Reshaping a nanobody against a VHS domain

The target is a VHS domain-containing protein from Rhabditida nematodes, possibly just one domain of the full protein.

Target sequence: MPIFGEAPSPYDETVEKVTAETCTTENWTLILDICDRVIADQNKGAKLCLLSVKKRLNHRDPHVVLLALSLLDSLWSNCGVAFRREVSSREFSQELSFKATHVSWEHFIDMR

Starting nanobody: EVQLVESGGGLVQAGGSLRLSCVASGITIGNHVMAWYRQPPGNERDWVATIIAGLGFAADSVKGRFTVSRDNAKNTLYLQMNSLEPEDTATYYCWDLRNRIWGQGTLVTVSS

In silico complex, binder last:
């Protein structure tokens, strides 16, 4: 059931839907639904949502990674301070630093 | 029309500072993954810095000297460049991941 080595999260289905490689535009209805759920669970929602996002950031398809980065930026703007704190945590920000410094951004320049 | 316009380049003495601006029109950039690249004369375009979810990440060659930031009220991405060296001479480009567009570039010349 879980993708290799990762525990399930209640956000997996929705996060996978908004980061599917077939997506060309943001699905704001689903993004805002994610934010509502995160805000409703003030203590666990941000961390659980970010588990789902992290799985997509580690996807082998660069298009999925790109969509996951775009989703993260959208959630940062819309899901409140608890979410922003969790993104800025040592654990998660190290993942972002890895993505920012390890991948030649040329791969993302040529993607359509 | 979606457009990115860089400005703030110019001639500066080594050790000096400049702040580059990238003003976006036709879109709101507050949640976009965006980056700065530079192309030194006669060389390939190199990654400089990326902003993800409100967090800035920079290439090792400029870490500690260059800072990427964003002002959503002005719809503008910035690159603060401190302790400039002649090796920083390049045309600097702004790039928006979501729309996969480049600005026209702004020339920075650092003299010794």
């Amino acid at each position: 059931m879980p993708i290799f080595g990762e525990a399930p999260s209640p956000y997996d289905e929705t996060v996978e839907k908004v980061t599917a490689e077939t997506c060309t535009t943001e699905n704001w209805t689903l993004i805002l639904d994610i934010c509502d759920r995160v805000i409703a669970d003030q203590n666990k929602g941000a961390k659980l949502c970010l588990l789902s996002v992290k799985k997509r950031l580690n996807h082998r398809d660069p298009h999925v990674v790109l969509l996951a980065l775009s989703l993260l930026d959208s959630l940062w703007s819309n899901c409140g301070v608890a979410f922003r704190r969790e993104v800025s945590s040592r654990e998660f920000s190290q993942e972002l630093s890895f993505k920012a410094t390890h991948v030649s951004w040329e791969h993302f320049i040529d993607m359509r | 029309e979606v457009q990115l316009v860089e400005s703030g380049g110019g001639l500066v003495q080594a050790g000096g500072s400049l702040r580059l601006s990238c003003v976006a029109s036709g879109i709101t950039i507050g949640n976009h993954v965006m980056a700065w690249y530079r192309q030194p004369p006669g060389n390939e375009r190199d990654w400089v810095a990326t902003i993800i979810a409100g967090l800035g990440f920079a290439a090792d060659s400029v870490k500690g000297r260059f800072t990427v930031s964003r002002d959503n009220a002005k719809n503008t991405l910035y690159l603060q460049m401190n302790s400039l060296e002649p090796e920083d001479t390049a045309t600097y480009y702004c790039w928006d991941l979501r729309n996969r567009i480049w600005g026209q570039g702004t020339l920075v010349t650092v003299s010794s």

The site is largely helical, offering hydrophobic target residues such as L69, W76, L96 and W105 alongside acidic D73, with loop residues such as I109 and R112 nearby. Every structure and binding effect here comes from a prediction model, not a laboratory test. Mutations are always in the nanobody, which is numbered sequentially along its chain. Each step starts from the running best and is judged against it.

Problem: Would F57M, in CDR2, outcompete the starting design for the target?

Solution: No, it is predicted to lose. Binder F57 rests against target L96, S97 and A100, whereas the methionine variant cannot be placed reliably. A flat, rigid ring may suit this patch better than a flexible chain.

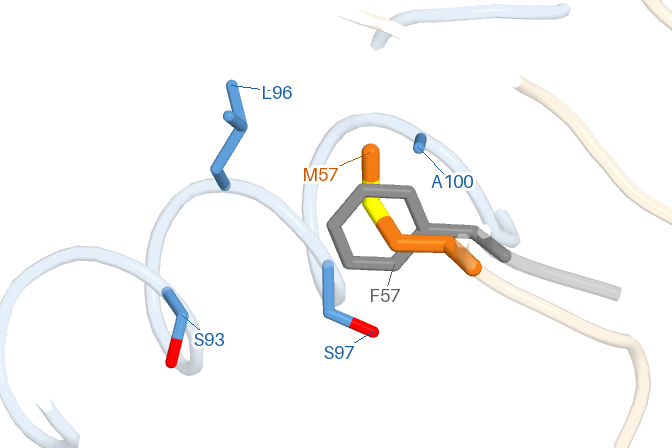
F57M near target L96, S97 and A100, with the old side chain gray, the new one orange and target residues blue. In every panel, a dashed line is a polar contact in that particular model; the text goes by what most predictions agree on, which may be fewer bonds.

Problem: Can you say whether I52V/L55G, both in CDR2, raises predicted binding?

Solution: It doesn't; it lowers it sharply. Binder I52 meets target L69, and binder L55 meets target W76. With both shortened, the model finds no dependable arrangement. Lost hydrophobic contact is a likely cause, though neither mutation is isolated.

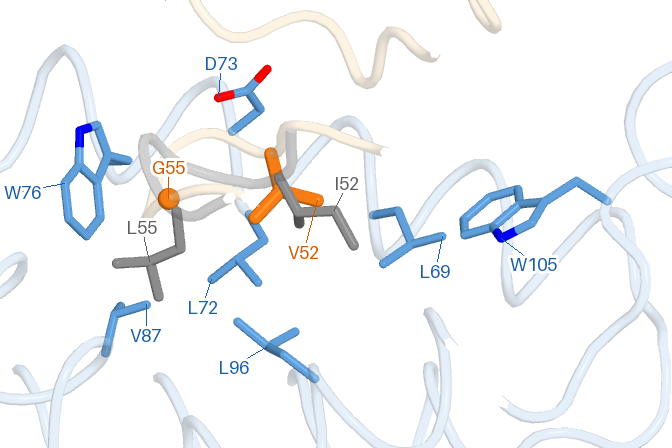
I52V/L55G laid onto the earlier pose, near target L69 and W76.

Problem: Which direction does predicted binding move with F57R in CDR2?

Solution: Steeply downward. Again the placement becomes uncertain without the binder's phenylalanine. Arginine would bring a charge to the uncharged patch of target L96, S97 and A100, which may explain the drop.

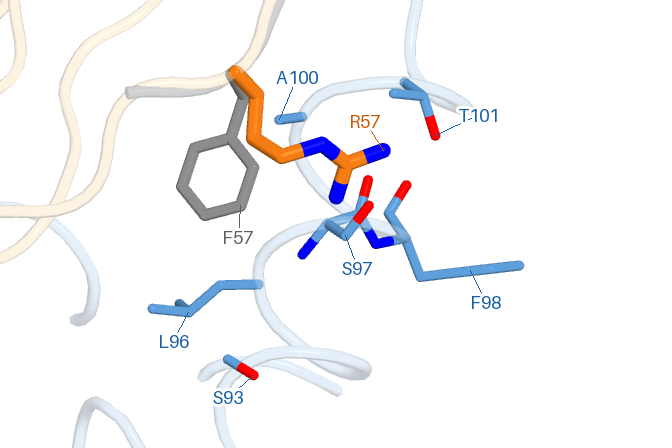
F57R laid onto the earlier pose, near target L96, S97 and A100.

Problem: Does G30R/N31G/L97F, spanning CDR1 and CDR3, help or hurt?

Solution: It helps in the prediction and becomes the running best. Binder N31 lies against target D73, while its glycine replacement hydrogen-bonds to that aspartate through the backbone, perhaps by allowing a closer approach. Binder R30 only grazes target D73 and S77. Binder position 97 exchanges target L66 and F108 for W105. No single mutation can claim the gain.

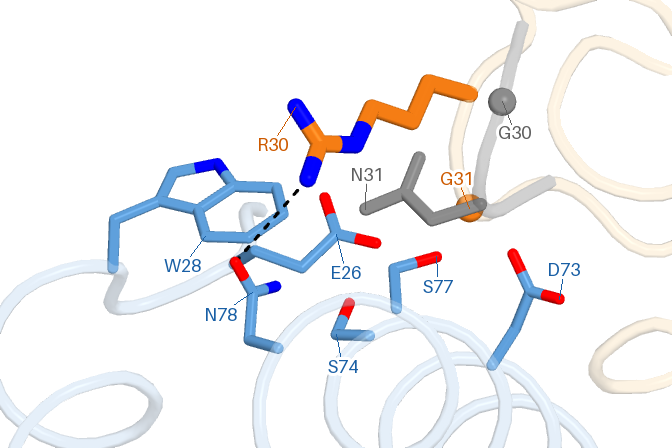
G30R/N31G near target D73 and S77.

Problem: Does R30H/G54M, in CDR1 and CDR2, impair binding?

Solution: Yes, modelled binding is impaired. Binder position 30 stays peripheral. Binder M54 presses on target W76, which glycine only brushes, but binder T50 loses target A100. An added contact may come at a cost elsewhere.

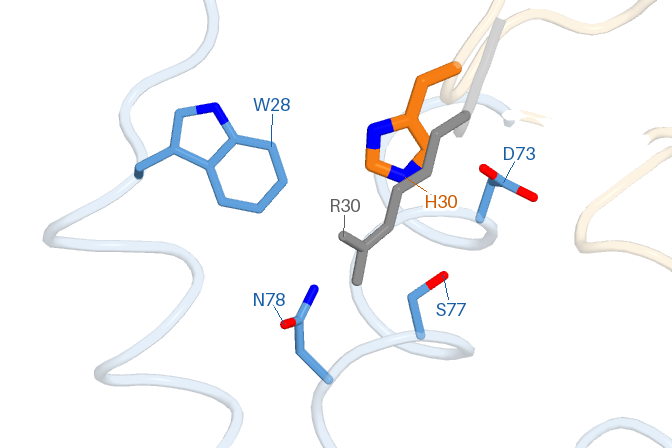
R30H near target W28, D73 and S77.

Problem: Would the CDR3 variant F97I/R98N outcompete the running best?

Solution: Yes, it is predicted to, and it takes over. Binder position 97 moves from target W105 to F108, another aromatic partner for a hydrophobic side chain. Binder R98 gives up a salt bridge to target E26, and the asparagine only skims target L66. Binder Y37 and W102 also lose target I109, so the contacts do not readily explain the gain.

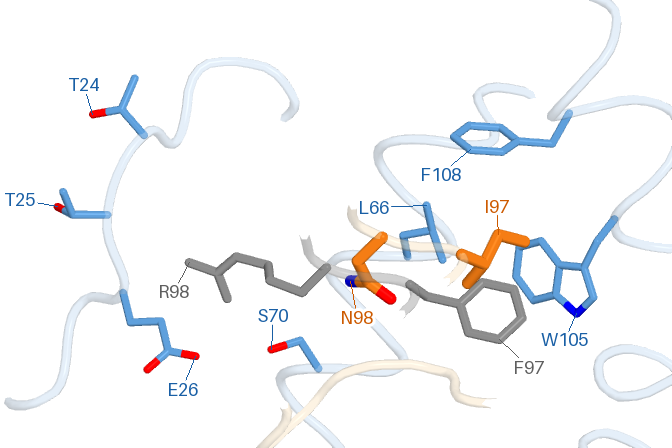
F97I/R98N near target E26, L66, W105 and F108.

Problem: Can you say whether V33L, in CDR1, raises predicted binding?

Solution: It does, and the mutation is kept. Binder V33 contacts target L69 alone, while leucine also reaches target L66 and W105. The longer side chain appears to fill this hydrophobic cluster more completely.

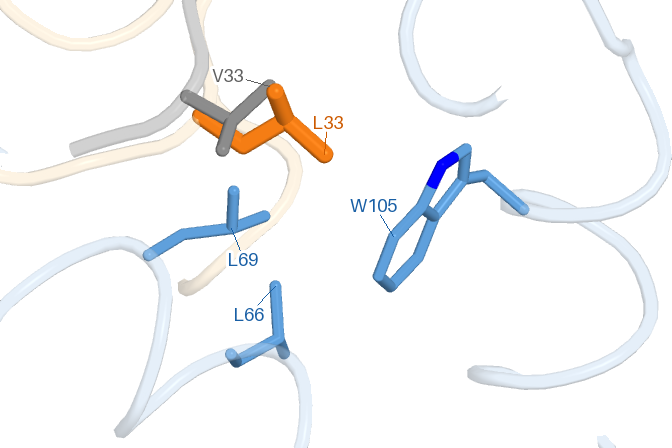
V33L among target L66, L69 and W105.

Problem: Which direction does predicted binding move with N98D/R100G in CDR3?

Solution: Downward. Binder N98 now sits against target L66, and aspartate nearly loses that contact. Glycine removes the like-charge pairing of binder R100 with target R112 but makes no lasting contact itself. Any relief may be outweighed by placing an acid beside a leucine, or by a looser loop.

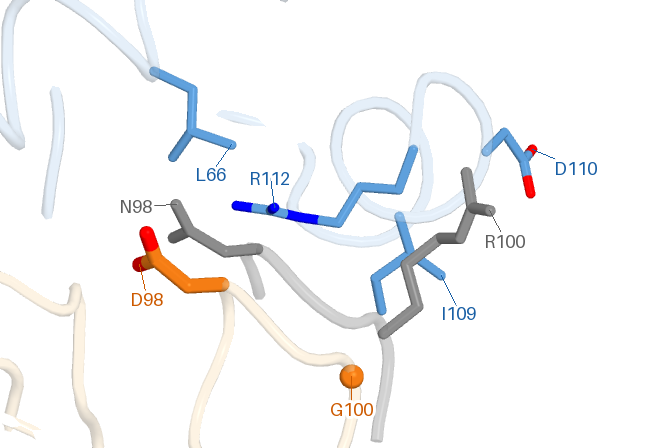
N98D/R100G near target L66 and R112.

Problem: Does L33I, in CDR1, help or hurt?

Solution: It hurts, according to the model. Isoleucine retains target L69 and W105 but misses L66, and new contacts from binder R30 and R100 do not compensate. Like valine, it branches next to the backbone, so leucine's advantage probably lies in shape and reach.

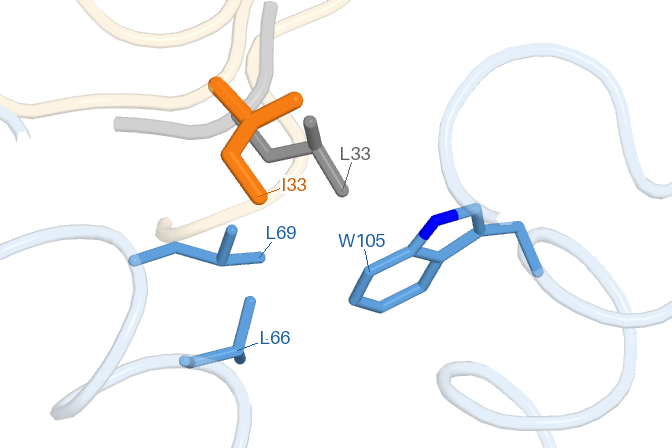
L33I among target L66, L69 and W105.

Problem: Does I52T/I97V, in CDR2 and CDR3, impair binding?

Solution: Yes, predicted binding is impaired. Binder position 52 keeps target L96 but loses A100, and binder position 97 trades target I109 for S104 and H107. The nanobody shifts, and its L33 leaves target W105. Smaller, less hydrophobic side chains may anchor it less well, despite new hydrogen bonds.

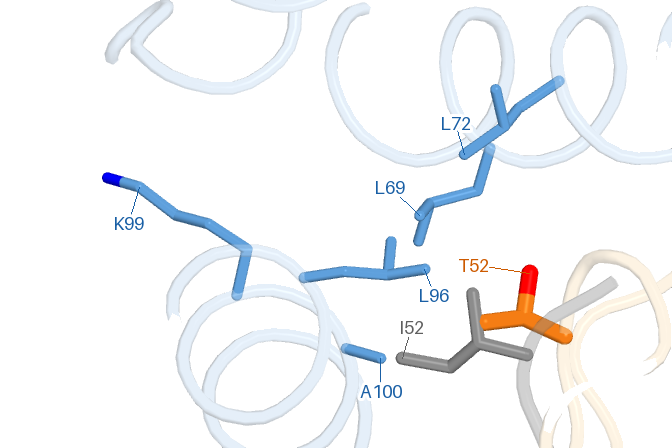
I52T near target L96 and A100.

Problem: Would T50F, in CDR2, outcompete the running best?

Solution: No, it is expected to lose badly. Binder T50 nestles against target A100 and hydrogen-bonds to its backbone. Phenylalanine touches target S97 and A100 but cannot supply that bond. Binder W47 and F57 both lose target A100, suggesting that the ring crowds its neighbors.

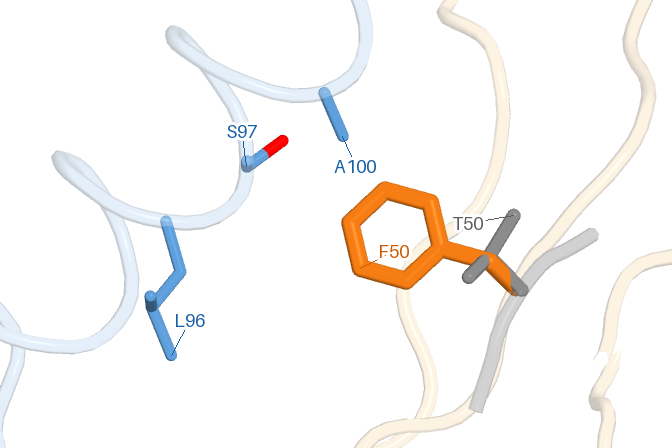
T50F near target S97 and A100.

Problem: Can you say whether T50I, in CDR2, raises predicted binding?

Solution: It doesn't; it lowers it greatly. Isoleucine contacts target W105 instead of A100, the nanobody repositions, and binder W47 loses target A100 and T101. Isoleucine is branched like threonine but larger and without a hydroxyl, so small size and hydrogen bonding probably matter here.

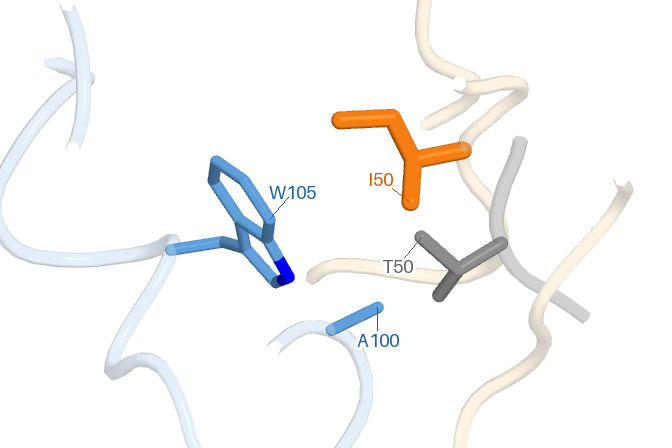
T50I near target A100 and W105.

Problem: Which direction does predicted binding move with I52F/L55M/I97L, across CDR2 and CDR3?

Solution: Far downward. Binder M55 preserves leucine's contacts with target W76, V87 and S88, and binder L97 still meets target I109. Binder F52 keeps target L96 but swaps A100 for L72, and binder G31 loses its bond to target D73. The ring may be too bulky, though its effect is not isolated.

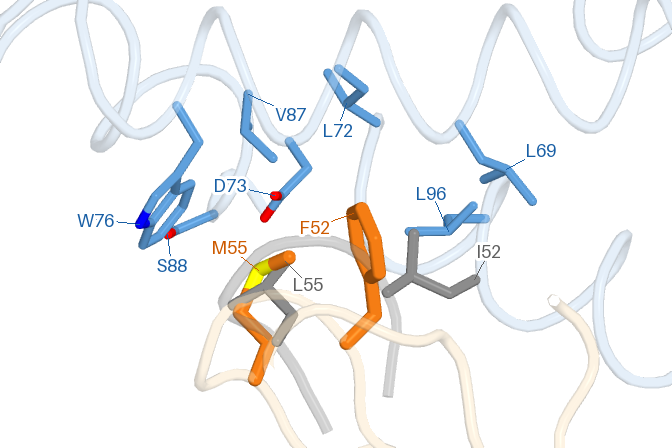
I52F/L55M near target L72, W76 and L96.

Problem: Does N98R, in CDR3, help or hurt?

Solution: It hurts predicted binding. Binder N98 contacts target L66, while the restored arginine merely grazes target S70 and does not recover its earlier salt bridge. Binder A53 also loses target D73. Together with the aspartate variant, this suggests that a compact, neutral side chain fits best.

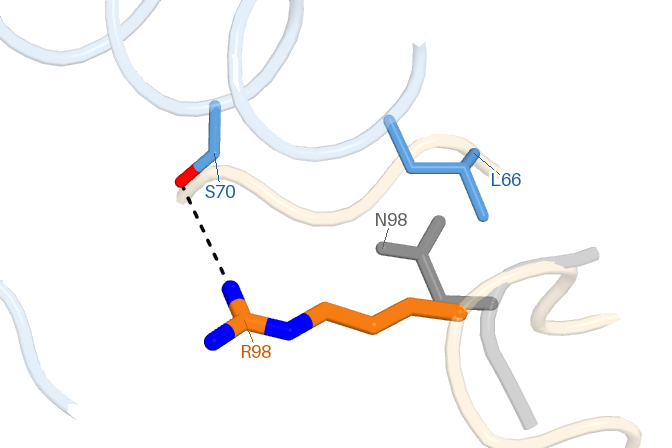
N98R near target L66 and S70.

Problem: Does G31S/L55P, in CDR1 and CDR2, impair binding?

Solution: Yes, severely in the model, which can no longer place the nanobody reliably. The mutations disturb both binder G31, bonded to target D73, and binder L55, lodged against target W76, V87 and S88. Proline could distort its loop, but serine may contribute too.

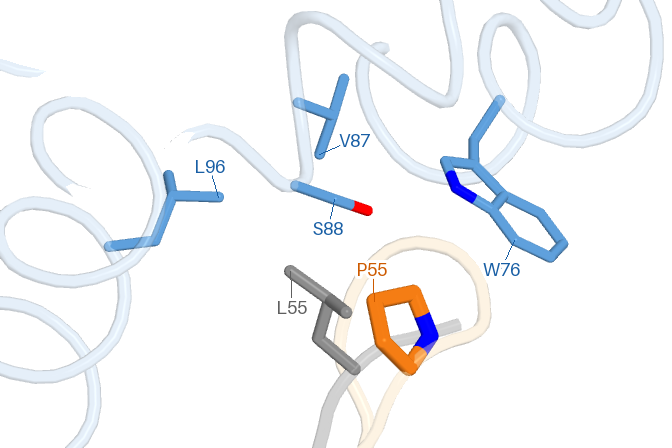
L55P near target W76, V87 and S88.

Problem: Would L33Y/F57L, in CDR1 and CDR2, outcompete the running best?

Solution: No, it is predicted to fall far behind. Binder Y33 keeps target L69 but loses L66 and W105. Binder L57 holds target L96 and S97 but not A100, and binder G31's bond to target D73 disappears. Tyrosine may be too large for its place and leucine too small for its own.

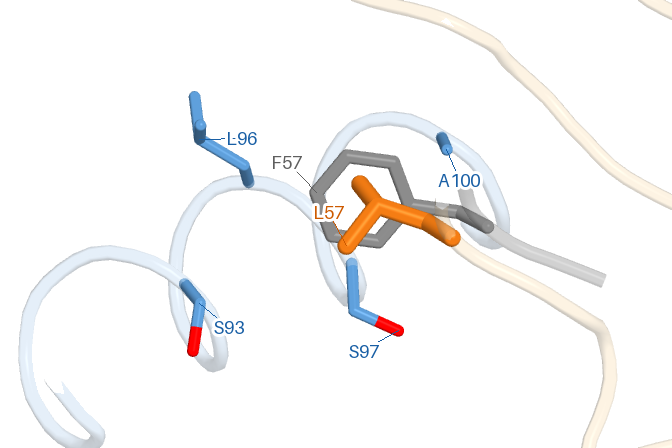
F57L near target L96, S97 and A100.

Problem: Can you say whether W95V/R100T, in CDR3, raises predicted binding?

Solution: It does, giving a new running best. Binder position 95 has no consistent target contact before or after. Binder T100 ends the like-charge pairing with target R112 and settles against target F108, while binder W102 regains target I109. Trading repulsion for contact is a plausible benefit, but W95V could also act indirectly.

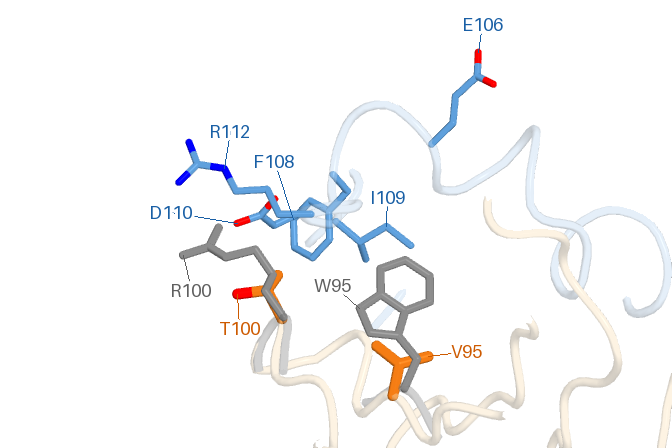
W95V/R100T near target F108, I109 and R112.

Problem: Which direction does predicted binding move with G31N/T50N/I97V, across all the CDRs?

Solution: Sharply downward. Binder position 31 leaves target D73 for W28, and binder N50 hydrogen-bonds to target S104 instead of the A100 backbone. Binder I97, by now against target W105, F108 and I109, becomes a valine that only brushes target L66. Any of these losses could be responsible.

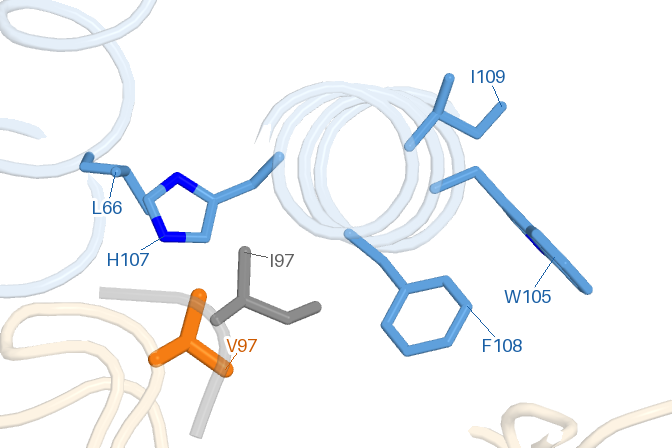
I97V near target L66, W105, F108 and I109.

The best design overall carries G30R/N31G/V33L/W95V/L97I/R98N/R100T. It is predicted to bind far better than the start, with a confidently modelled interface.

Final sequence: EVQLVESGGGLVQAGGSLRLSCVASGITIRGHLMAWYRQPPGNERDWVATIIAGLGFAADSVKGRFTVSRDNAKNTLYLQMNSLEPEDTATYYCVDINNTIWGQGTLVTVSS

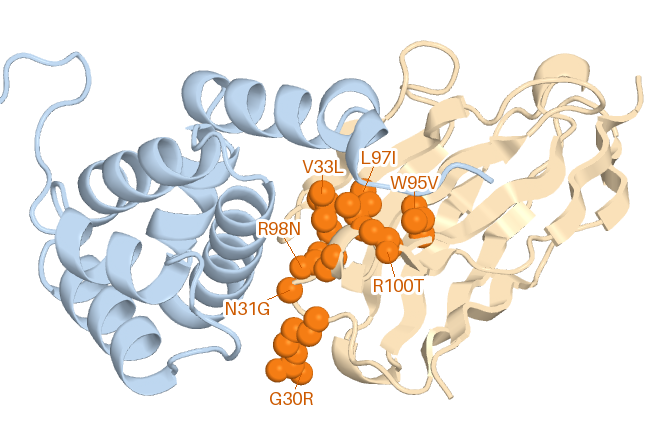
The final complex, with the target pale blue, the binder pale orange and side chains that differ from the start as orange spheres.

The predictions favor a binder with closely fitted hydrophobic side chains. They want leucine at binder position 33 for target L66, L69 and W105, and phenylalanine at 57 for target L96, S97 and A100. Medium aliphatic residues fill out the interface: binder I52 against target L69, L96 and A100, binder L55 against target W76 and V87, and binder I97 against target W105, F108 and I109. These last preferences rest on combined mutations and are less certain.

The favored polar anchors are binder T50, bonded to the backbone of target A100, and binder G31, whose backbone bonds to target D73. In the unmutated framework, R70 forms a salt bridge with target D73, while Y37, W47 and W102 cover the stretch from target A100 to M111.

The predictions also lean toward small, neutral side chains at binder positions 98 and 100. They argue against bulk at 50, charge at 57 or 98, glycine or proline at 55, and treating similar hydrophobic residues as interchangeable.